The target was the type III secretion chaperone SycE from Criblamydiaceae.

Target sequence: MNAQQDIKKIFHDLMTQKQGQVFLCSKDMTLRVFDDGSKLSMSCPVYFGSNYLPASVRDAIKKNPPFGSQFSLKTYFIVDEEHYRIFLNYIGSTEELTNMKFFRLMKEFEFMVEEWRIFLDEHDKQDLIYIWKNR

Starting binder sequence: SVLALRLGDAIIRPWEDEEEEEEEDEEDAELTEEELEAIERAPTAEEAVVALFMILIRKLRARRRRNQ

Co-folded model of the target and the binder:
């Protein structure tokens, strides 16, 4: 098992900018540190279109979040028109970040991603029901 | 549990070779034995990623201060 060599190579590539980001497969999350270590970003897809982005989904991301206001984490959307995907993104300062704060940040972001996935999936299904019923 | 990170960046570094021709100061780009052990001892993949990135952040910020 070459796990130590893998860790060392990943770290070296991140330090020398040979790799710009890390992808966490189990979470479908892209994690990146940039601006000489001063900024951290997280990105997860929240919608997967097949061959278009429904108008209901595009309108839904313009609304206030459908979940509690106790989440202070500010996020934004990126729309990938080429692949019909929508990503929830976070960018924040690494100042004051600790292992525990970073872990909590990741968990909070993951919760928001899941809530947006549920919300957008529900809007997509409503569009399909309307089309099917009108035929 | 083994660290289950997959580097999904299939894009070769998009930047031009000018920065690649800079002589690498590789001493700061390496994990110490203690840092590597901290990553390996993490009880979950998430905690391992946190440990790795916190070390990365610290070293990148230190490198920036030295280069000012």
């Amino acid at each position: 098992m070459n796990a130590q060599q893998d860790i060392k190579k990943i770290f070296h590539d991140l330090m020398t900018q040979k790799q710009g980001q890390v992808f966490l497969c189990s979470k479908d999350m892209t994690l990146r540190v940039f601006d000489d270590g001063s900024k951290l970003s997280m990105s997860c897809p929240v919608y997967f279109g097949s061959n278009y982005l429904p108008a209901s989904v595009r309108d839904a991301i313009k609304k206030n979040p459908p979940f509690g206001s106790q989440f202070s984490l500010k996020t934004y959307f990126i729309v990938d028109e080429e692949h019909y995907r929508i990503f929830l993104n976070y960018i924040g300062s690494t100042e004051e970040l600790t292992n525990m704060k970073f872990f909590r940040l990741m968990k909070e972001f993951e919760f928001m991603v899941e809530e947006w996935r549920i919300f957008l999936d529900e809007h997509d299904k409503q569009d399909l029901i309307y089309i099917w019923k009108n035929r | 549990s083994v660290l289950a990170l997959r580097l999904g960046d299939a894009i070769i570094r998009p930047w031009e070779d000018e920065e690649e021709e800079e002589e690498e100061d590789e001493e700061d780009a390496e994990l110490t034995e203690e840092e590597l052990e901290a990553i390996e001892r993490a009880p979950t993949a998430e905690e391992a990623v946190v440990a790795l990135f916190m070390i990365l952040i610290r070293k990148l910020r230190a490198r920036r201060r030295r280069n000012q």

All structures were computed rather than measured, and each change in binding reflects a model's prediction for that variant's interface.

## Design 1: M54L

The binder's M54, in its second helix, rested against target L97, T98, N99 and F102. Binding was evaluated for M54L, which was predicted neither to help nor to hurt. Leucine reached the same residues, suggesting that either hydrophobic side chain could fill this space. The starting binder remained the parent sequence.

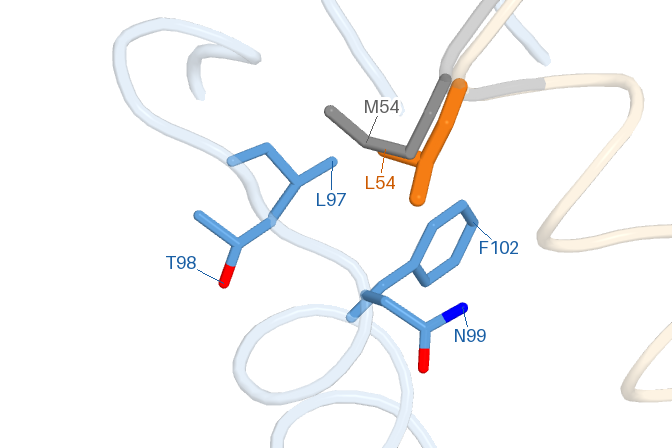
M54L beside target L97, T98, N99 and F102, with the old side chain gray, the new one orange and target residues blue. Dashes in these pictures mark polar contacts in a single prediction; the description keeps to bonds found in a majority of the models.

## Design 2: D9N

The swap D9N removed the charge from a binder loop residue that had no lasting contact with the target. The prediction was a probable wash. Asparagine only grazed target S26, so the charge seemed to matter little, and D9 stayed.

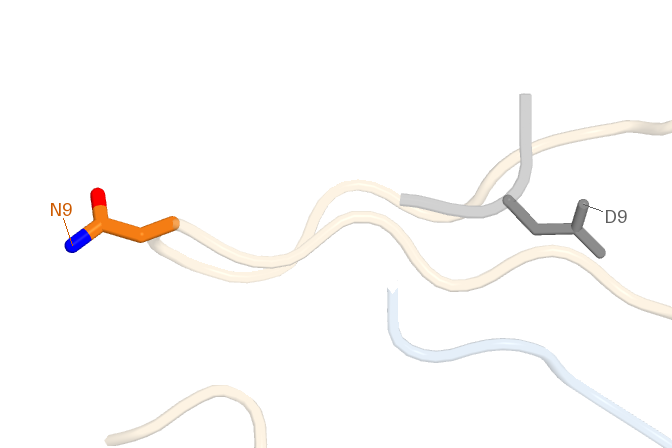
D9N, with the old binder overlaid on the new pose and no target residue near enough to draw.

## Design 3: K59L

The binder's K59, in the second helix, lay against target F11 and M15. If tested, K59L was expected to come out behind the parent sequence. Leucine touched both residues too, so the contacts did not explain the loss. Lysine's longer reach or charged tip may have suited the site better, and it was retained.

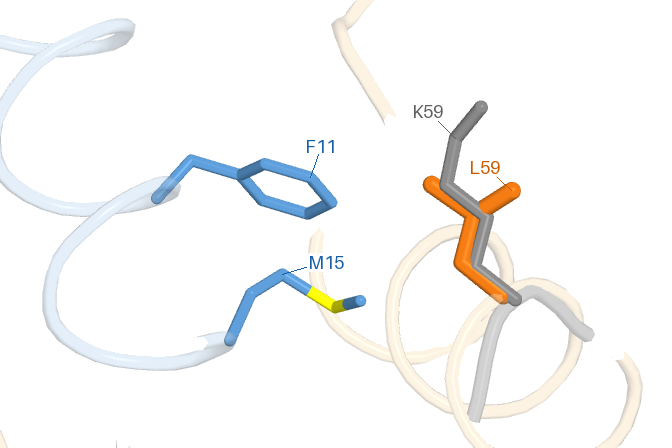
K59L beside target F11 and M15.

## Design 4: R13K/E30D/R63K

In the binder, strand residue R13 had no stable partner, loop residue E30 brushed target F11 and H12, and helical R63 hydrogen-bonded to the backbone of target M15. R13K/E30D/R63K yielded a binder predicted to grip just as firmly as the parent sequence. K13 formed a backbone hydrogen bond with target Q21, D30 skimmed target H12, and K63 lost its hold. The bond from R63 was perhaps dispensable or offset by gains elsewhere. No swap was kept.

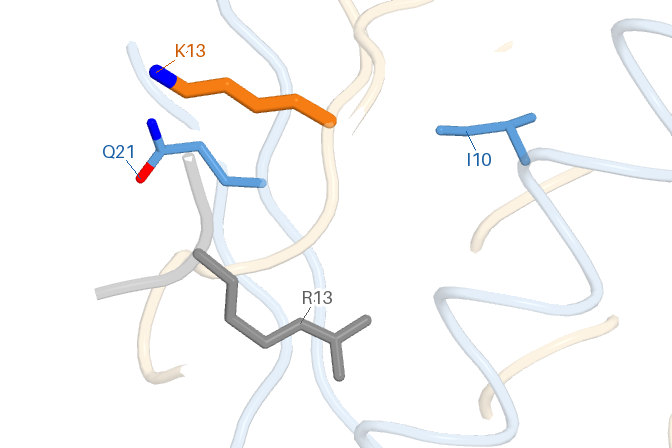
R13K near target I10 and Q21, with the old binder overlaid on the new pose.

## Design 5: E30L/E40R/R61M

Binder E30 lightly touched target F11 and H12, E40 in the first helix hydrogen-bonded to target Q4, and R61 in the second met target G37 and hydrogen-bonded to T94. With E30L/E40R/R61M, the binder ended up with far worse predicted binding and was set aside. The model could not place it reliably. Methionine cannot reproduce arginine's side-chain hydrogen bonding, a possible cause, but no swap was isolated.

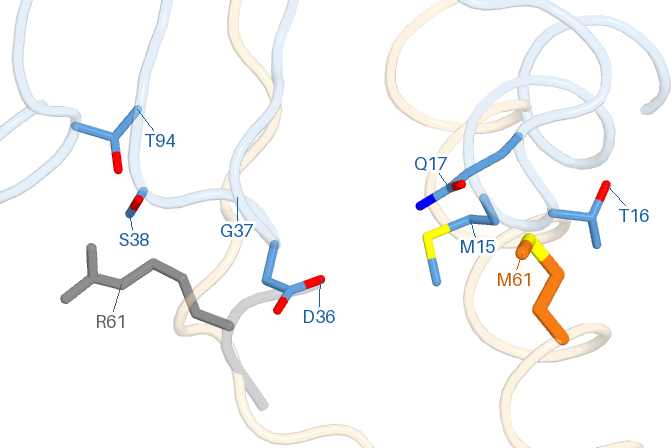
R61M overlaid on the parent's pose, near target D36, G37, S38 and T94.

## Design 6: R13Y/E40Q/F53H

Binder R13 lacked a regular contact and E40 bonded to target Q4, while F53, in the second helix, nestled among target V22, L31, R32, V33 and F102. When introduced, R13Y/E40Q/F53H severely impaired predicted binding, and no trustworthy pose emerged. A smaller, polar histidine would plausibly fit this largely hydrophobic pocket poorly, though the other swaps could have contributed. The parent sequence stood.

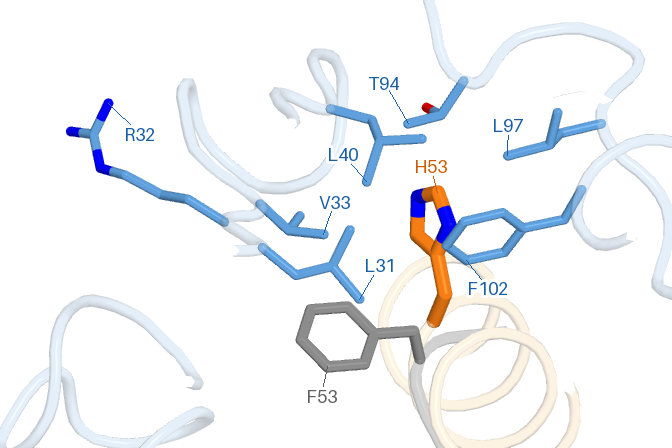
F53H overlaid on the parent's pose, among target L31, R32, V33 and F102.

## Design 7: E46K/E47L/R63K

Early in the binder's second helix, E46 formed salt bridges with target K27 and K107, and both E46 and E47 touched target F103. Binder R63 bonded to the target backbone at M15. Binding was evaluated for E46K/E47L/R63K, which was predicted to hurt greatly, leaving the pose uncertain. Since design 4 had tolerated R63K, suspicion fell on the other swaps, especially a lysine placed beside the target's lysines. All three were dropped.

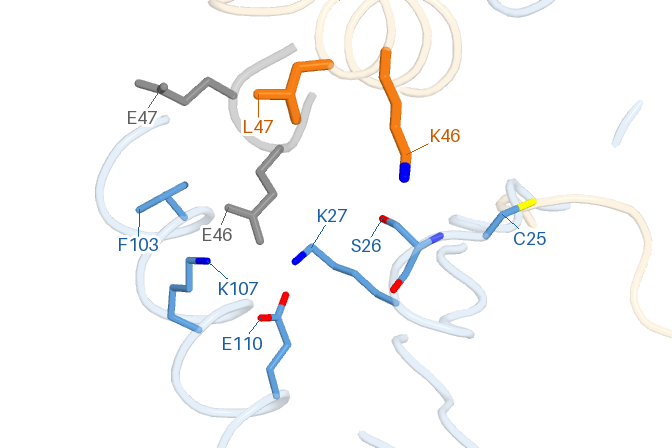
E46K/E47L overlaid on the parent's pose, near target K27, F103, K107 and E110.

## Design 8: R6W/E26F/A29S

Binder R6, in the first strand, and E26, in a loop, had no consistent partners, while loop residue A29 touched target M15. R6W/E26F/A29S was a probable wash in the model. W6 settled against target I7 and I10, F26 found no partner, and S29 still met target M15. Binder I39 lost target I7, so contact may have been traded rather than added. The parent sequence was unchanged.

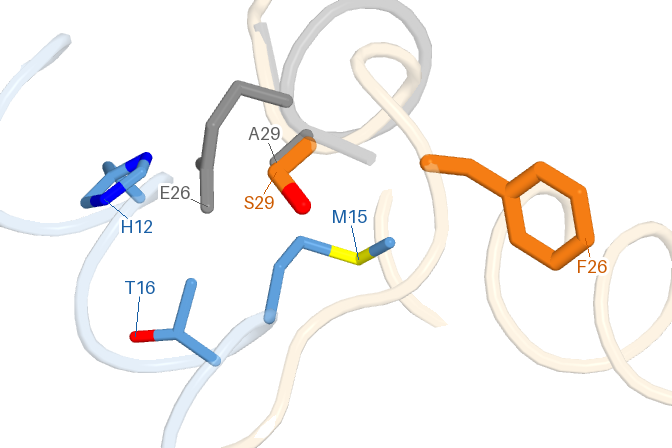
A29S and E26F near target H12, M15 and T16.

## Design 9: E46M/V50M/R63I

Binder E46 paired with target K27 and K107, V50 in the same helix sat against target N99, F102 and F103, and R63 bonded to the backbone of target M15. If tested, E46M/V50M/R63I was expected to fall far behind the parent sequence. It had no dependable pose and was discarded. As in design 7, losing the E46 salt bridges was a plausible but unproven cause.

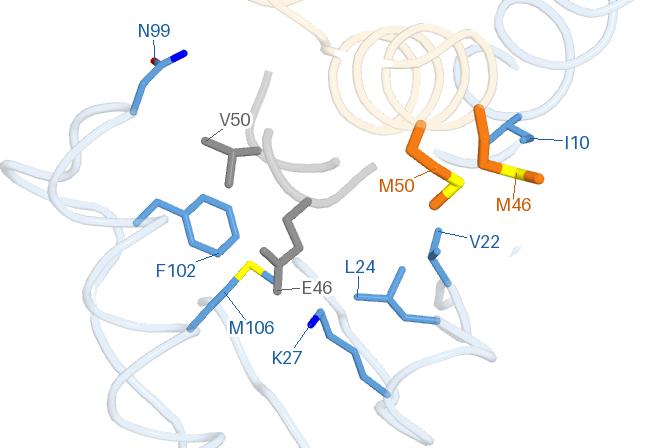
E46M/V50M overlaid on the parent's pose, near target K27, N99, F102 and M106.

## Design 10: R64D

Late in the second helix, binder R64 hydrogen-bonded to the backbone of target D35 and leaned on D36. R64D yielded a binder computed to hold the target about as firmly as the parent sequence. Aspartate lost the bond and brought a like charge near target D36. That this cost so little suggested a forgiving edge of the interface. R64 stayed.

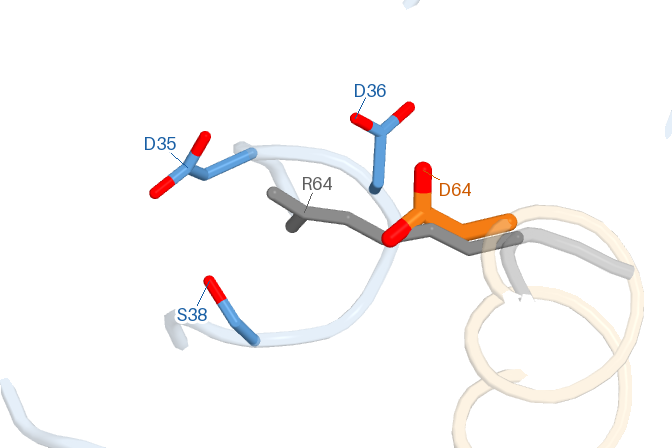
R64D beside target D35, D36 and S38.

## Design 11: R13Y/I39T/L56I

Binder R13 had no fixed partner, I39 in the first helix touched target I7, and L56 in the second fitted against target F11, L14, M15 and V33. As for R13Y/I39T/L56I, predicted binding ended up far worse, with no credible pose. Threonine's polarity or isoleucine's different branching could have spoiled the hydrophobic fit. R13Y, shared with design 6, could not be excluded either. None went forward.

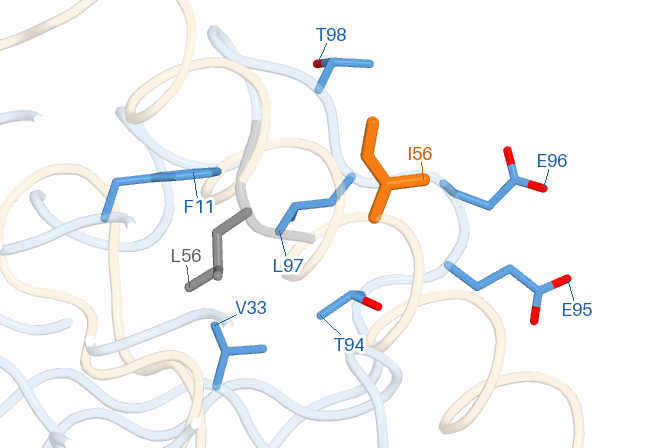
L56I overlaid on the parent's pose, with target F11, V33, T94 and L97.

## Design 12: E30V/L31I/L56E

In the binder's loop, E30 grazed target F11 and H12 and L31 rested on F11. Binder L56 lay against target F11, L14, M15 and V33. When introduced, E30V/L31I/L56E sharply impaired modelled binding and left the placement unresolved. Burying glutamate among hydrophobic residues was the likeliest cause, although it was not tested alone. The parent sequence remained.

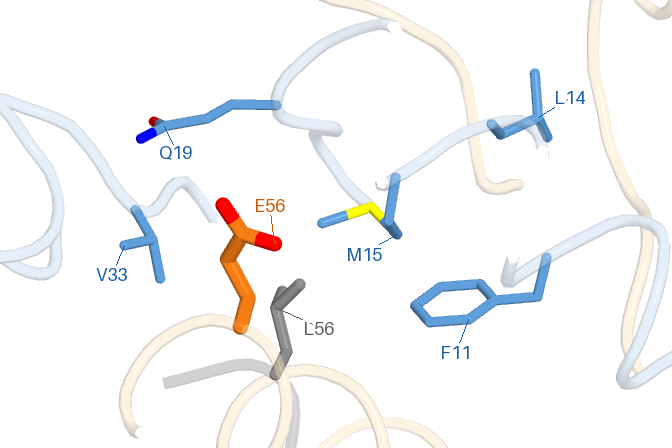
L56E near target F11, L14, M15 and V33.

## Design 13: K59R

Binder K59 lay across target F11 and M15. Binding was evaluated for K59R, which was predicted to help, and this design became the parent sequence. Arginine kept only the M15 contact. Binder L5 gained target D6, I7 and I10, but it had also done so in designs 1 and 4 without benefit, so the contacts left the gain unexplained. Together with K59L, the result suggested a preference for a long, positively charged side chain.

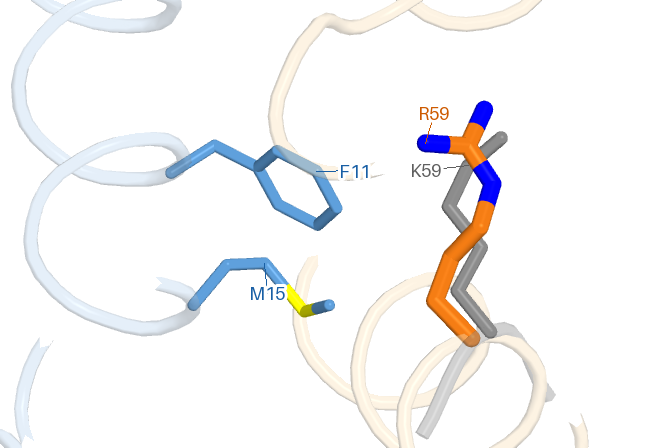
K59R beside target F11 and M15.

## Design 14: R13Q

Binder R13, in the second strand, still had no persistent target contact. R13Q was computed to be a probable wash. Glutamine rested against target Q21, but long polar side chains seemed interchangeable here, and R13 was retained.

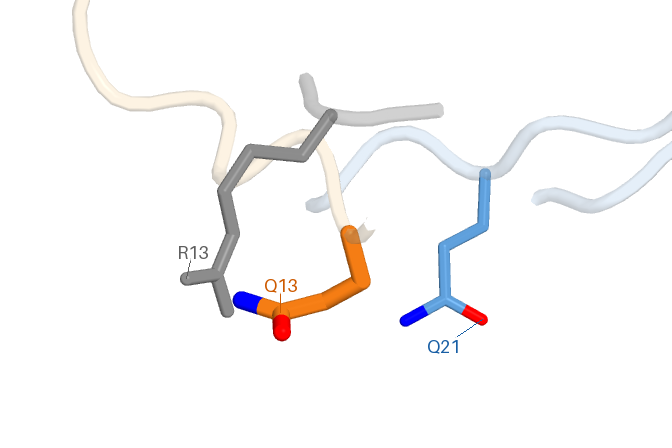
R13Q beside target Q21, with the old binder overlaid on the new pose.

## Design 15: V50I

Binder V50 touched target N99, F102 and F103. If tested, V50I was expected to come out level with the parent sequence. Isoleucine kept those neighbors and also reached target M106. The site apparently had room for a larger residue, but the swap was not adopted.

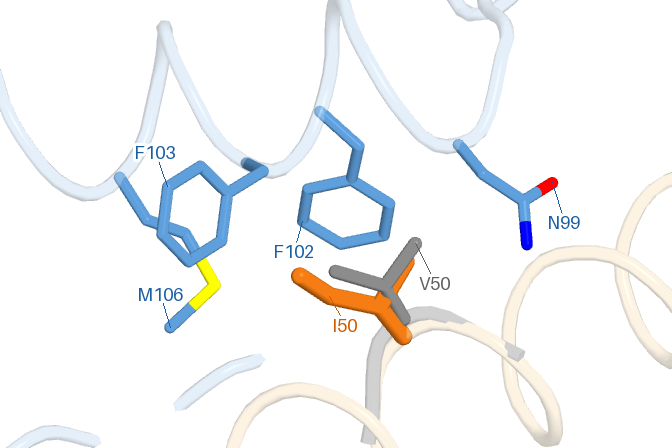
V50I against target N99, F102, F103 and M106.

## Design 16: A10D/L36Q/E40K

Binder strand residue A10 had no steady partner. In the first helix, L36 lay on target I7 and K8, and E40 hydrogen-bonded to target Q4. A10D/L36Q/E40K yielded a binder predicted to grip as firmly as the parent sequence, in a shifted pose. D10 remained free and K40 only brushed target Q4, while Q36 took over the hydrogen bond, perhaps compensating. The swaps were not kept.

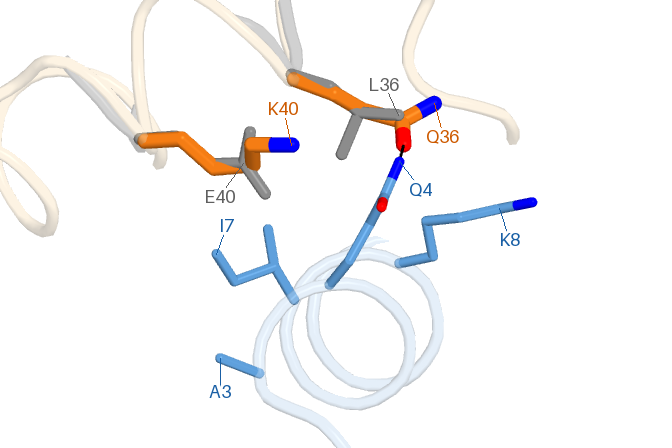
L36Q/E40K beside target A3, Q4, I7 and K8.

## Design 17: W15Y/E23D/L31F

Among the binder's loop residues, W15 skimmed target Q17 and Q19, E23 skimmed target T16, and L31 sat on target I7 and F11. With W15Y/E23D/L31F, the binder ended up with worse predicted binding. Y15 touched target Q19 and made a backbone hydrogen bond to Q17, D23 lost contact, and F31 added target K8. Binder I39 lost target I7, hinting that the bulkier F31 crowded it, though no swap was isolated. The parent sequence held.

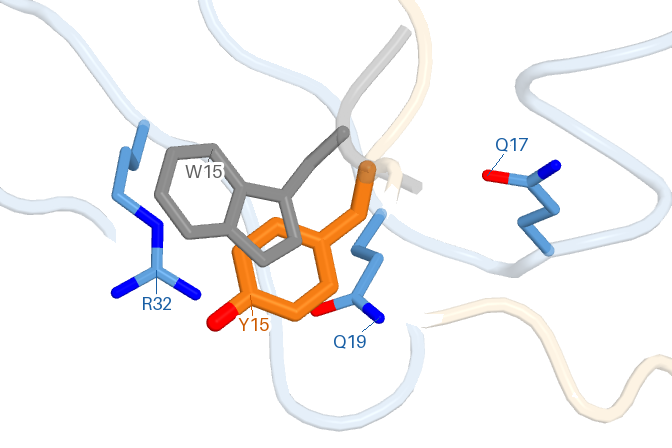
W15Y near target Q17, Q19 and R32, with the old binder overlaid on the new pose.

## Design 18: W15L/A29L/V50R

Binder W15 grazed target Q17 and Q19, A29 touched target H12 and M15, and V50 met target N99, F102 and F103. When introduced, W15L/A29L/V50R improved predicted binding, and all three swaps were carried forward. L15 tucked against target Q19, G20, Q21 and R32, and L29 kept alanine's partners. R50 lay along target F102, F103 and M106. Leucine may have fitted where tryptophan could not, and arginine's long stem can cover hydrophobic surface, but the credit could not be divided.

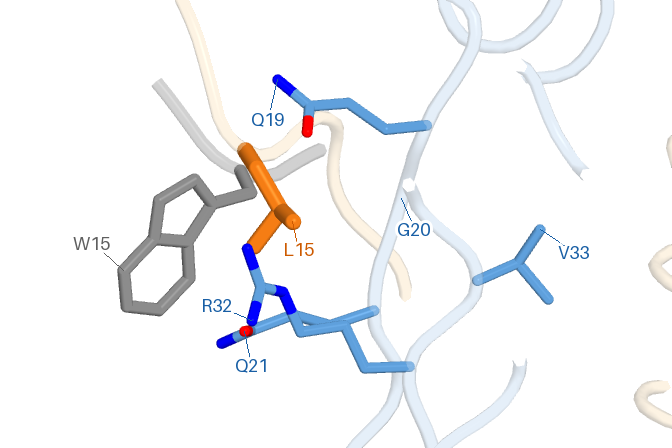
W15L near target Q19, G20, Q21 and R32, with the old binder overlaid on the new pose.

## What the predictions favored

Design 18 was the best overall. It carried W15L/A29L/V50R/K59R and had a confidently modelled interface, with far better predicted binding than the starting binder.

Final binder sequence: SVLALRLGDAIIRPLEDEEEEEEEDEEDLELTEEELEAIERAPTAEEAVRALFMILIRRLRARRRRNQ

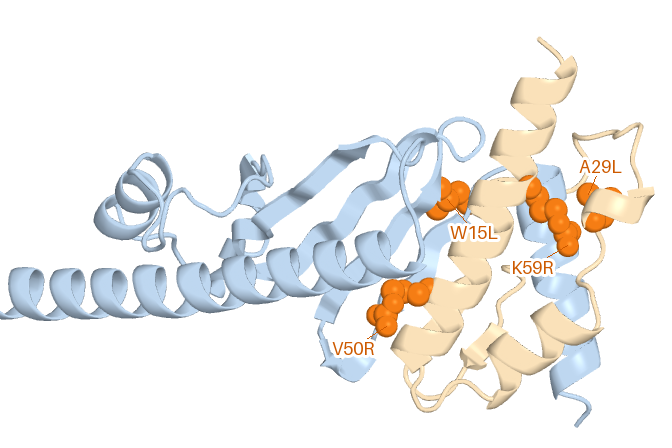
The final complex, with the target pale blue, the binder pale orange and side chains that differ from the start as orange spheres.

The predictions favored a hydrophobic face on the binder's second helix. F53 sat among target V22, L31, V33 and F102, binder L52, I55, L56 and L60 covered the target's F11, L14 and M15 patch, and methionine or leucine served at binder position 54. Alongside this core, binder D9, I11 and R13 paired through their backbones with target C25, F23 and Q21.

Around it, the model preferred arginine at binder position 59 and, as a group, leucines at 15 and 29 with arginine at 50. Binder E46 facing target K27 and R61 bonding near target T94 appeared worth preserving, while positions 9 and 64 accepted a change of charge. The predictions argued against leucine at 59 and, less certainly because the swaps came in groups, against histidine at 53, replacing L56 or E46, tyrosine at 13 and added bulk at 31.